Interviewer: One arginine on a helix of our target, the penicillinase repressor from Erysipelotrichaceae, meets both acidic and aromatic side chains of a 93-residue minibinder.

The target is: MKKTILTKKEEEIMRQFWDHSEPLGFISLSRLLPEYNPNTMRVVLRDLKKHGYIKPVDTESDGVTKTRTFVPCINETEYAIRQIETTQIIPIAEKLIESIPSLKDLEQLKAMIEKREEKLGGKK

The starting binder is: GFEPTEEDRIAARNAFEDLLFDPEPGEVDERLAALRRLARSGRLDAETLRRYAAIALDAFEEQLAKGEFSREEFERDPEQREAYNRIRALLRQ

Here is the predicted structure of the unmutated complex.
């Protein structure tokens, strides 16, 4: 089951995953967000895992206890794109292209478009 | 007596809560065995384990009562039901 819109509390947790390179779990997240309600955090982590936003990774602290941690499955850009309707792709791209101050970046975008066209069979 | 460190208390409570809120297949046996090893090493005692099991159960049951977890999903989840039953059994000792 996909969940395309996160609550503010869920976004707070996902922000931590996107902002940190190491795996995070309940213990480390509680230290990063000490005012966050711990029972809410438990529910949010389960739901984010269930909906495919994070996945567990194996971690062991000392061979006697295990600390469960997670990594994000979806990066911040992928999340942002999920919010965009297909009818808005061209209008949004137009505004983004207009805002680019660098010819280098424009040439990079042109190359990316050409590559995509090739993949789609764009000789037609 | 030996008193558990803050880290051992946090790890034990976290283990019970991991099992109650989101157990993985086979994790109940693994995590409970790890807690028994911690107790046998003298880092925790049975009363402390029972206390943290009770705290974790109270937190989980509160979330069920508030509807934050679907009771129907809990009833159909054999791993979660097993974790709940085994952790609750620790309180009856």
């Amino acid at each position: 089951m996909k969940k395309t819109i996160l609550t503010k509390k869920e976004e707070e947790i996902m922000r931590q995953f996107w902002d940190h390179s190491e795996p995070l779990g309940f213990i480390s997240l509680s230290r990063l967000l000490p005012e966050y309600n711990p029972n809410t955090m438990r529910v949010v982590l389960r739901d984010l895992k269930k909906h495919g936003y994070i996945k567990p990774v194996d971690t062991e602290s000392d061979g006697v206890t295990k600390t469960r941690t997670f990594v994000p499955c979806i990066n911040e850009t992928e999340y942002a794109i999920r919010q965009i309707e297909t009818t808005q792709i061209i209008p949004i791209a137009e505004k983004l292209i207009e805002s680019i101050p660098s010819l280098k970046d424009l040439e990079q975008l042109k190359a990316m478009i050409e590559k995509r066209e090739e993949k789609l069979g764009g000789k037609k | 007596g030996f008193e558990p460190t803050e880290e051992d208390r946090i790890a034990a409570r976290n283990a019970f809560e991991d099992l109650l809120f989101d157990p993985e297949p086979g994790e109940v046996d693994e995590r409970l065995a790890a807690l028994r090893r911690l107790a046998r090493s003298g880092r925790l005692d049975a009363e402390t384990l029972r206390r943290y099991a009770a705290i974790a159960l109270d937190a989980f049951e509160e979330q069920l009562a508030k509807g934050e977890f679907s009771r129907e999903e809990f009833e159909r989840d054999p791993e979660q039901r097993e974790a709940y039953n085994r952790i609750r059994a620790l309180l009856r000792q």

What surrounds that arginine?

Designer: That is Arg42, part of a basic target surface with Arg46, Lys49 and Arg68, alongside the nonpolar Ile27, Val43 and Val64. Every structure and binding verdict here comes from computation rather than experiment.

Interviewer: With the start as our reference, does E17L+R31Q give better affinity?

Designer: No, predicted affinity is poorer. Binder Leu17 still rests against target Arg42 but cannot keep glutamate's salt bridge, while binder Gln31 loses arginine's hydrogen bond to the backbone of target Lys66. Either loss could be responsible.

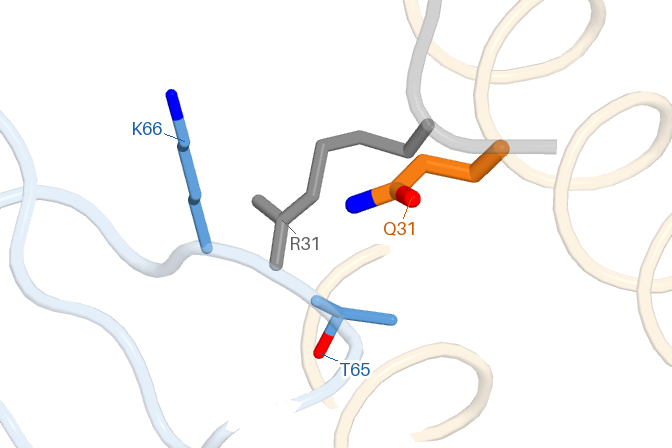
R31Q beside target Thr65 and Lys66, with the old side chain gray, the new one orange and target residues blue. Dashes in these pictures mark polar contacts in a single prediction; the text follows the consensus of the predictions, so the two can differ.

Interviewer: Real talk, is A34M+Q63V bad news for binding?

Designer: No, good news: predicted binding rises, and this becomes the reference. Binder Met34 packs against target Val64, which alanine only grazes. Binder Val63 keeps glutamine's contacts with target Asn39 and Val43. Better nonpolar packing is a plausible reason, though neither change is isolated and target Arg46 also gains salt bridges.

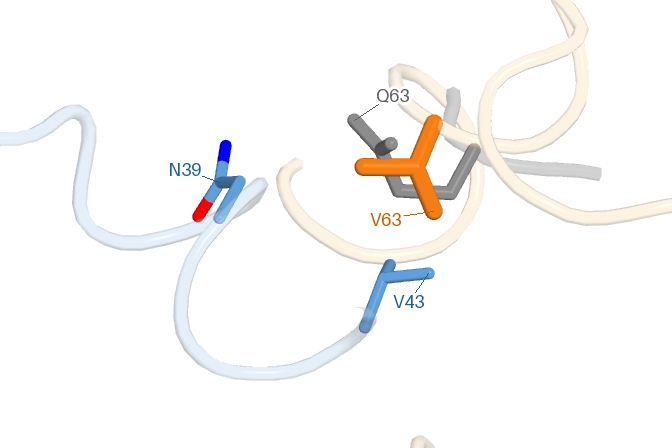
Q63V with target Asn39 and Val43.

Interviewer: Would swapping the reference for E27H+E68N improve our hit?

Designer: No, it is a large predicted setback. In the reference, binder Glu27 pairs with target Arg68, and binder Glu68 hydrogen-bonds to target Thr40. The variant has no reliable placement, so I can only infer that this basic surface misses one or both acids.

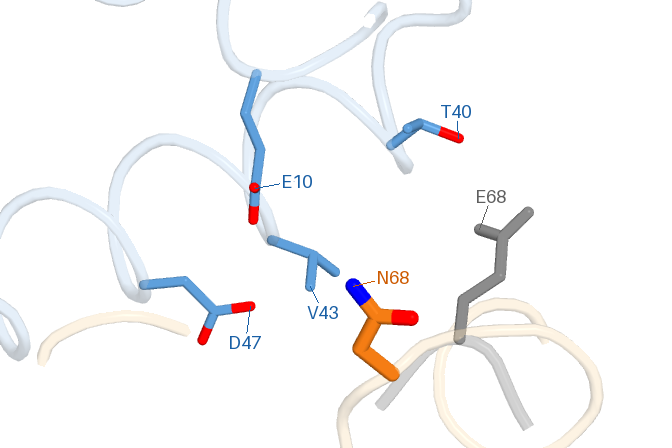
E68N overlaid on the earlier pose, with target Thr40, Val43 and Asp47.

Interviewer: Does E17N+D18N compromise recognition of the target?

Designer: Yes, modelled recognition is badly compromised. Both binder acids lose their salt bridges to target Arg42, leaving packing from Asn17 and a hydrogen bond from Asn18. The binder shifts, and its Glu27 loses its bridge to target Arg68. Removing both charges together may be too costly.

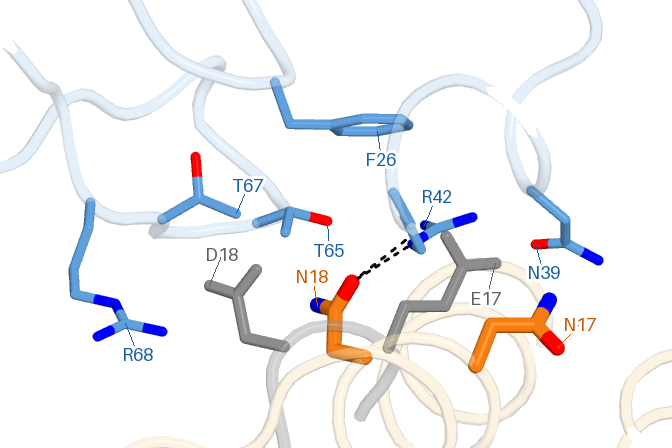
E17N+D18N with target Arg42, Thr67 and Arg68.

Interviewer: Is binding lower or higher after P25E+M34S+R43G?

Designer: Lower, in the prediction. Binder Ser34, small and polar, loses methionine's packing against target Val64. That seems the likeliest cost, since binder position 25 has no stable contact either way, and binder Arg43 has only a glancing one to lose.

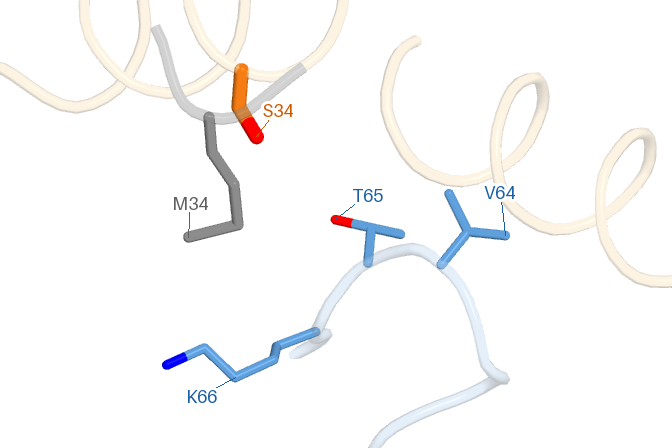
M34S beside target Val64, Thr65 and Lys66.

Interviewer: Can F21N+D22E+Q80Y out-bind the reference?

Designer: No, it is predicted to fall far short, with no dependable bound arrangement. In the reference, binder Phe21 lies against target Arg42 and Val43, and binder Asp22 bridges to target Arg46, Lys49 and Arg68. Losing the ring or lengthening the acid could disrupt that cluster. Binder Gln80 hardly touches the target, though tyrosine there might still interfere.

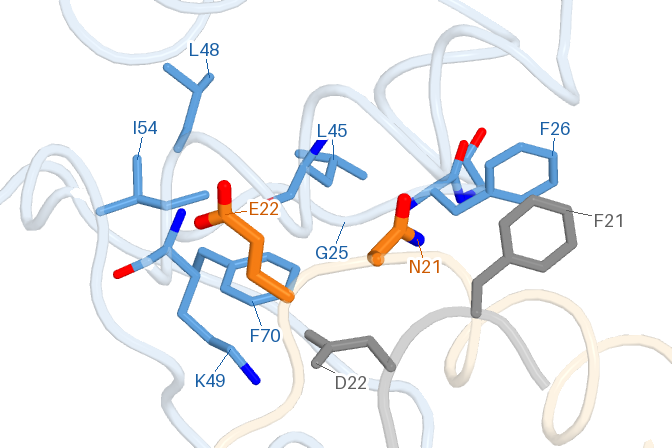
F21N+D22E overlaid on the earlier pose, with target Phe26, Leu45 and Lys49.

Interviewer: Does A11L+D18Q+F69I give better affinity than the reference has?

Designer: Yes, better predicted affinity, so all three changes carry forward. Binder Leu11 reaches target Thr65, whereas alanine just brushes that loop. Binder Gln18 stays against target Arg68 but gives up the Arg42 salt bridge, and binder Ile69 keeps target Arg46 while leaving Val43. Binder Arg31 also gains a bridge to target Asp58. The gains apparently outweigh the losses, but no single change can take the credit.

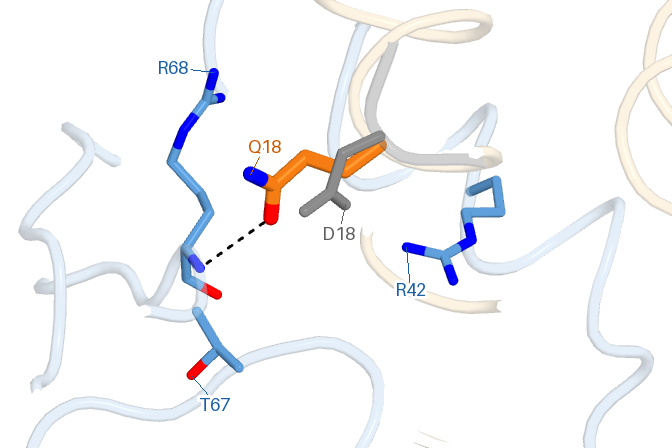
D18Q with target Arg42, Thr67 and Arg68.

Interviewer: Is Q18D+E30T+E68I bad news for binding?

Designer: Yes, computed binding suffers greatly. Binder Asp18 regains the bridge to target Arg42, binder Thr30 removes a negative charge near target Asp58, and binder Ile68 touches target Val43 as glutamate does. These contacts don't explain the drop.

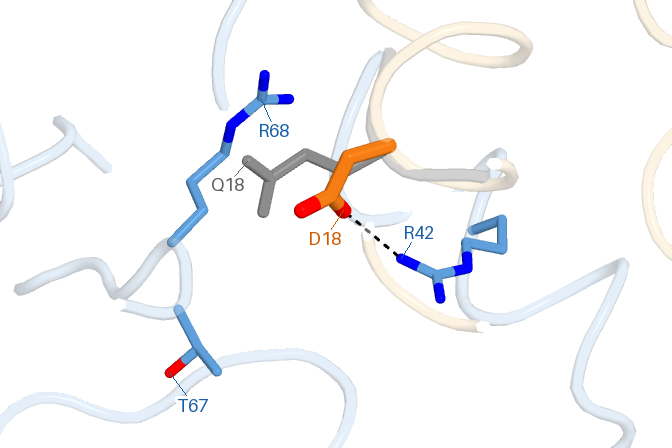
Q18D with target Arg42, Thr67 and Arg68.

Interviewer: Would moving to N14R+Q18F improve our hit?

Designer: No, a major setback is expected. Binder Asn14 touches target Ile27 and hydrogen-bonds to Arg42, whereas arginine engages target Asp62 and Thr65. Binder Phe18 meets target Thr67 instead of Arg68. The binder shifts and loses packing from its Ile10 and Leu11, suggesting that the bulkier pair fits the original arrangement poorly.

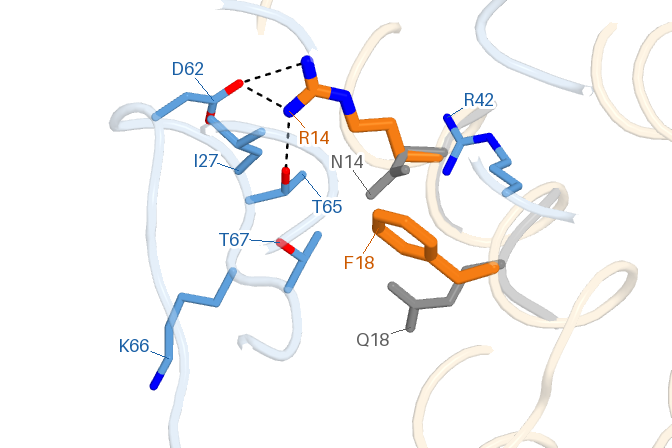
N14R+Q18F with the old binder overlaid on the new pose, showing target Ile27, Arg42, Asp62 and Thr67.

Interviewer: Does Q18D+M34A compromise recognition?

Designer: Yes, predicted recognition is compromised. In this reference, binder Met34 lies against target Thr65 and Lys66, while alanine merely skims Val64. Binder Leu11 loses its loop contact too. Binder Asp18 again bridges to target Arg42, which apparently cannot make up for the lost packing.

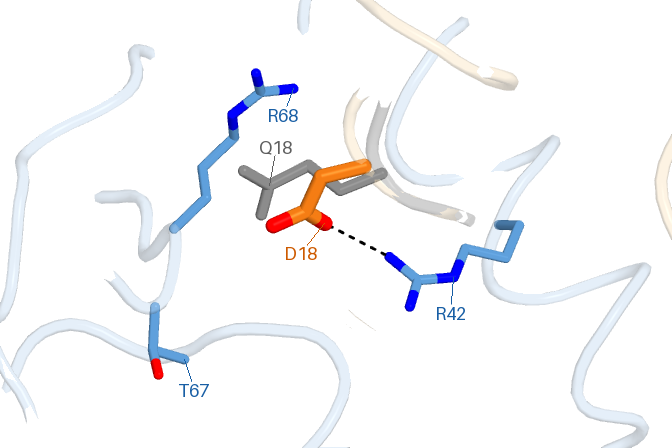
Q18D beside target Arg42, Thr67 and Arg68.

Interviewer: Is binding lower or higher after E17S+Q80E?

Designer: Predicted binding is lower. Binder Ser17 touches target Arg42 without the salt bridge, while binder Glu80 gains bridges to target Arg46 and Lys50. The pose moves, taking binder Ile10 and Asn14 off target Ile27. New charge pairs elsewhere may be no substitute for the one at Arg42.

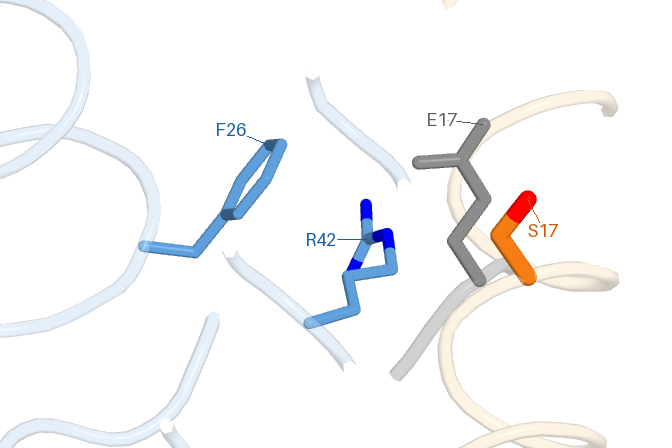
E17S with target Phe26 and Arg42.

Interviewer: Can E30A+M34S+I69F out-bind the reference?

Designer: No, it falls far short in the prediction. Binder Phe69 recovers contact with target Val43, and binder Ala30 removes the like charge near target Asp58, but binder Ser34 lets go of target Thr65 and Lys66. Shortening Met34 again accompanies a loss, though never as a lone change.

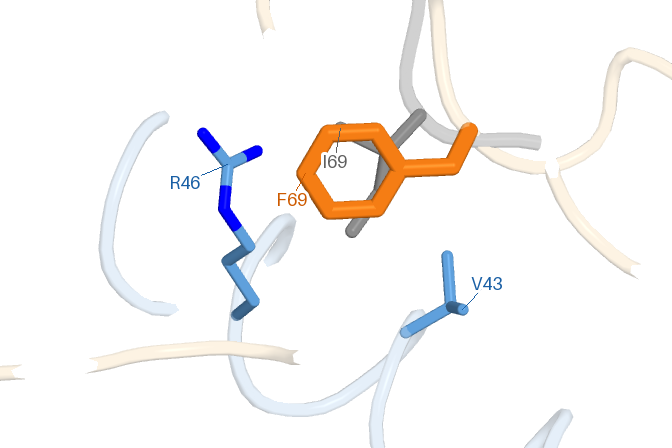
I69F with target Val43 and Arg46.

Interviewer: Does L11A+N14R give better affinity?

Designer: No, computed affinity is far poorer, and the binder cannot be placed with confidence. It gives up the leucine that meets target Thr65 and the asparagine that meets target Ile27 and Arg42. Both variants with binder Arg14 fare badly, so a long, positive side chain may not suit a spot beside target Arg42.

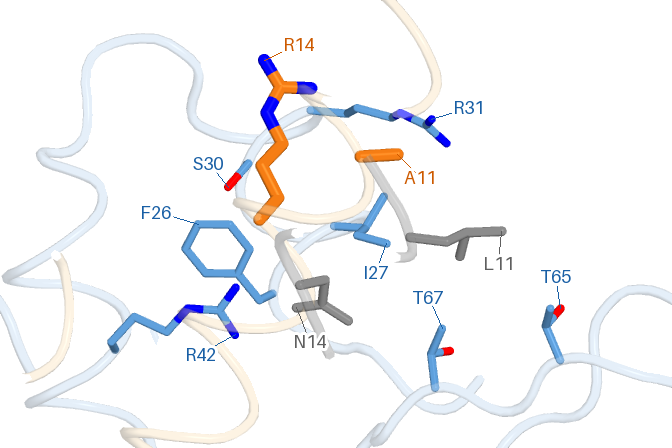
L11A+N14R overlaid on the earlier pose, with target Ile27, Arg42 and Thr65.

Interviewer: Frankly, is I69W+D77W bad news?

Designer: Yes, predicted binding suffers severely, and no trustworthy pose emerges. In the reference, binder Ile69 rests on target Arg46, while binder Asp77 has no lasting contact. The tryptophans may be too bulky, though I cannot separate their effects.

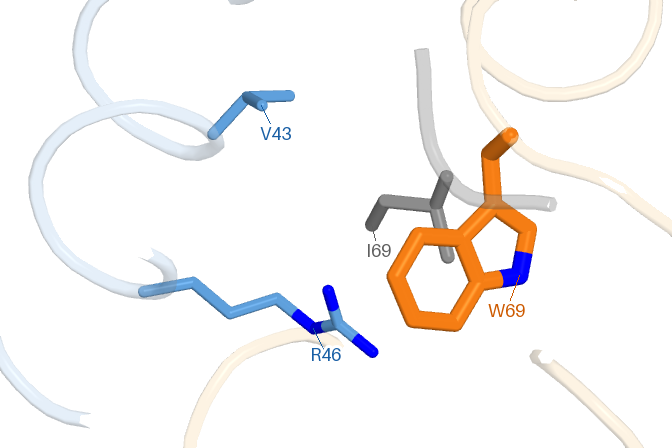
I69W overlaid on the earlier pose, with target Val43 and Arg46.

Interviewer: Would trading the reference for E17T+Q18Y improve our hit?

Designer: No, it is a large modelled setback. Binder Thr17 keeps contact with target Arg42 but loses the charge pairing, and binder Tyr18 meets target Thr65 and Thr67 instead of Arg68. The binder slides off target Ile27. As with Phe18, the ring may encourage a less favorable pose.

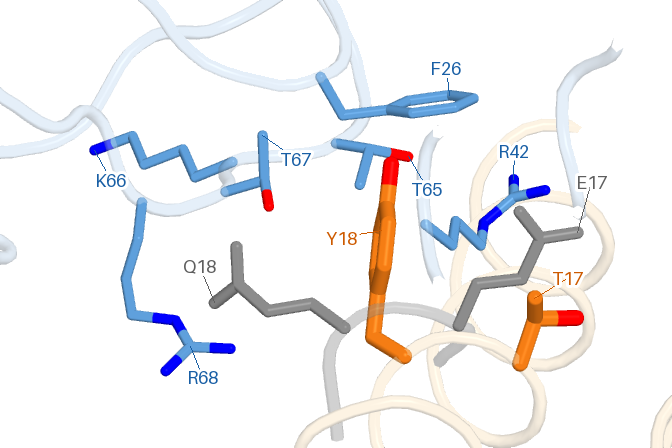
E17T+Q18Y with target Arg42, Thr65, Thr67 and Arg68.

Interviewer: Does E30D+R37P+A59G compromise recognition?

Designer: Yes, heavily, according to the prediction. Direct contacts explain little: binder Asp30 and Pro37 make no stable ones, and binder Gly59, like alanine, only grazes target Asn39. Proline and glycine tend to destabilize helices, and both land in one. That might explain why binder Arg31 loses its bridge to target Asp58, and binder Phe21 its backbone hydrogen bond to target Arg46.

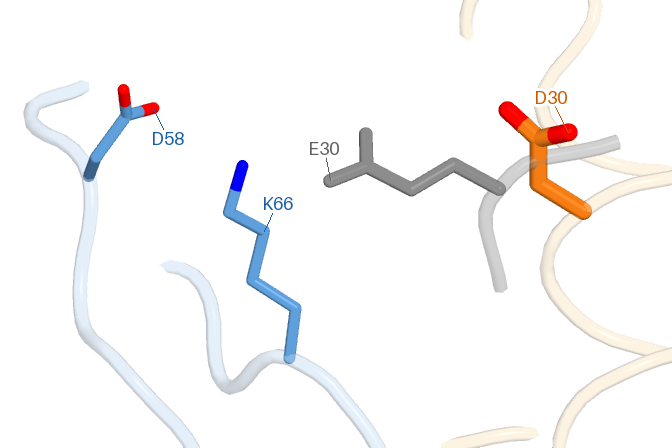
E30D with target Asp58 and Lys66.

Interviewer: Which design comes out best overall?

Designer: The one carrying A11L+D18Q+A34M+Q63V+F69I, which has a confidently modelled interface and is predicted to bind far better than the start.

Its sequence is: GFEPTEEDRILARNAFEQLLFDPEPGEVDERLAMLRRLARSGRLDAETLRRYAAIALDAFEEVLAKGEISREEFERDPEQREAYNRIRALLRQ

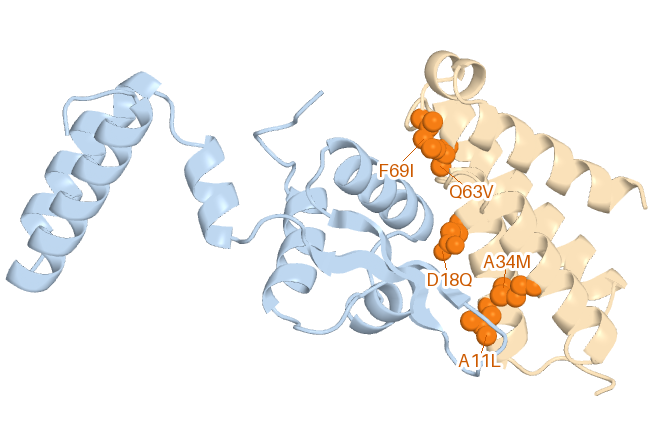
The whole final complex, with the target pale blue, the binder pale orange and side chains that differ from the start as orange spheres.

Interviewer: So what does this target want from a binder?

Designer: The predictions favor acids facing its basic residues: binder Glu17 at target Arg42, binder Asp22 and Glu24 at target Lys49, binder Glu27 at target Arg68, and binder Glu73 at target Arg46 and Lys50. They also favor nonpolar packing, with binder Phe21 and Val63 against target Val43, and long side chains such as binder Leu11 and Met34 reaching target Thr65. Binder Ile10 and the compact, polar Asn14 cover target Ile27, while neutral Gln18 and medium-sized Ile69 on the binder lie against target Arg68 and Arg46, respectively.

Because the changes come in groups, each preference is an inference. On the binder, the predictions argue against neutralizing Glu17, shortening Met34, putting arginine at 14, rings at 18 or tryptophans at 69 and 77, and adding helix breakers. They give little reason to trade established packing for an extra salt bridge.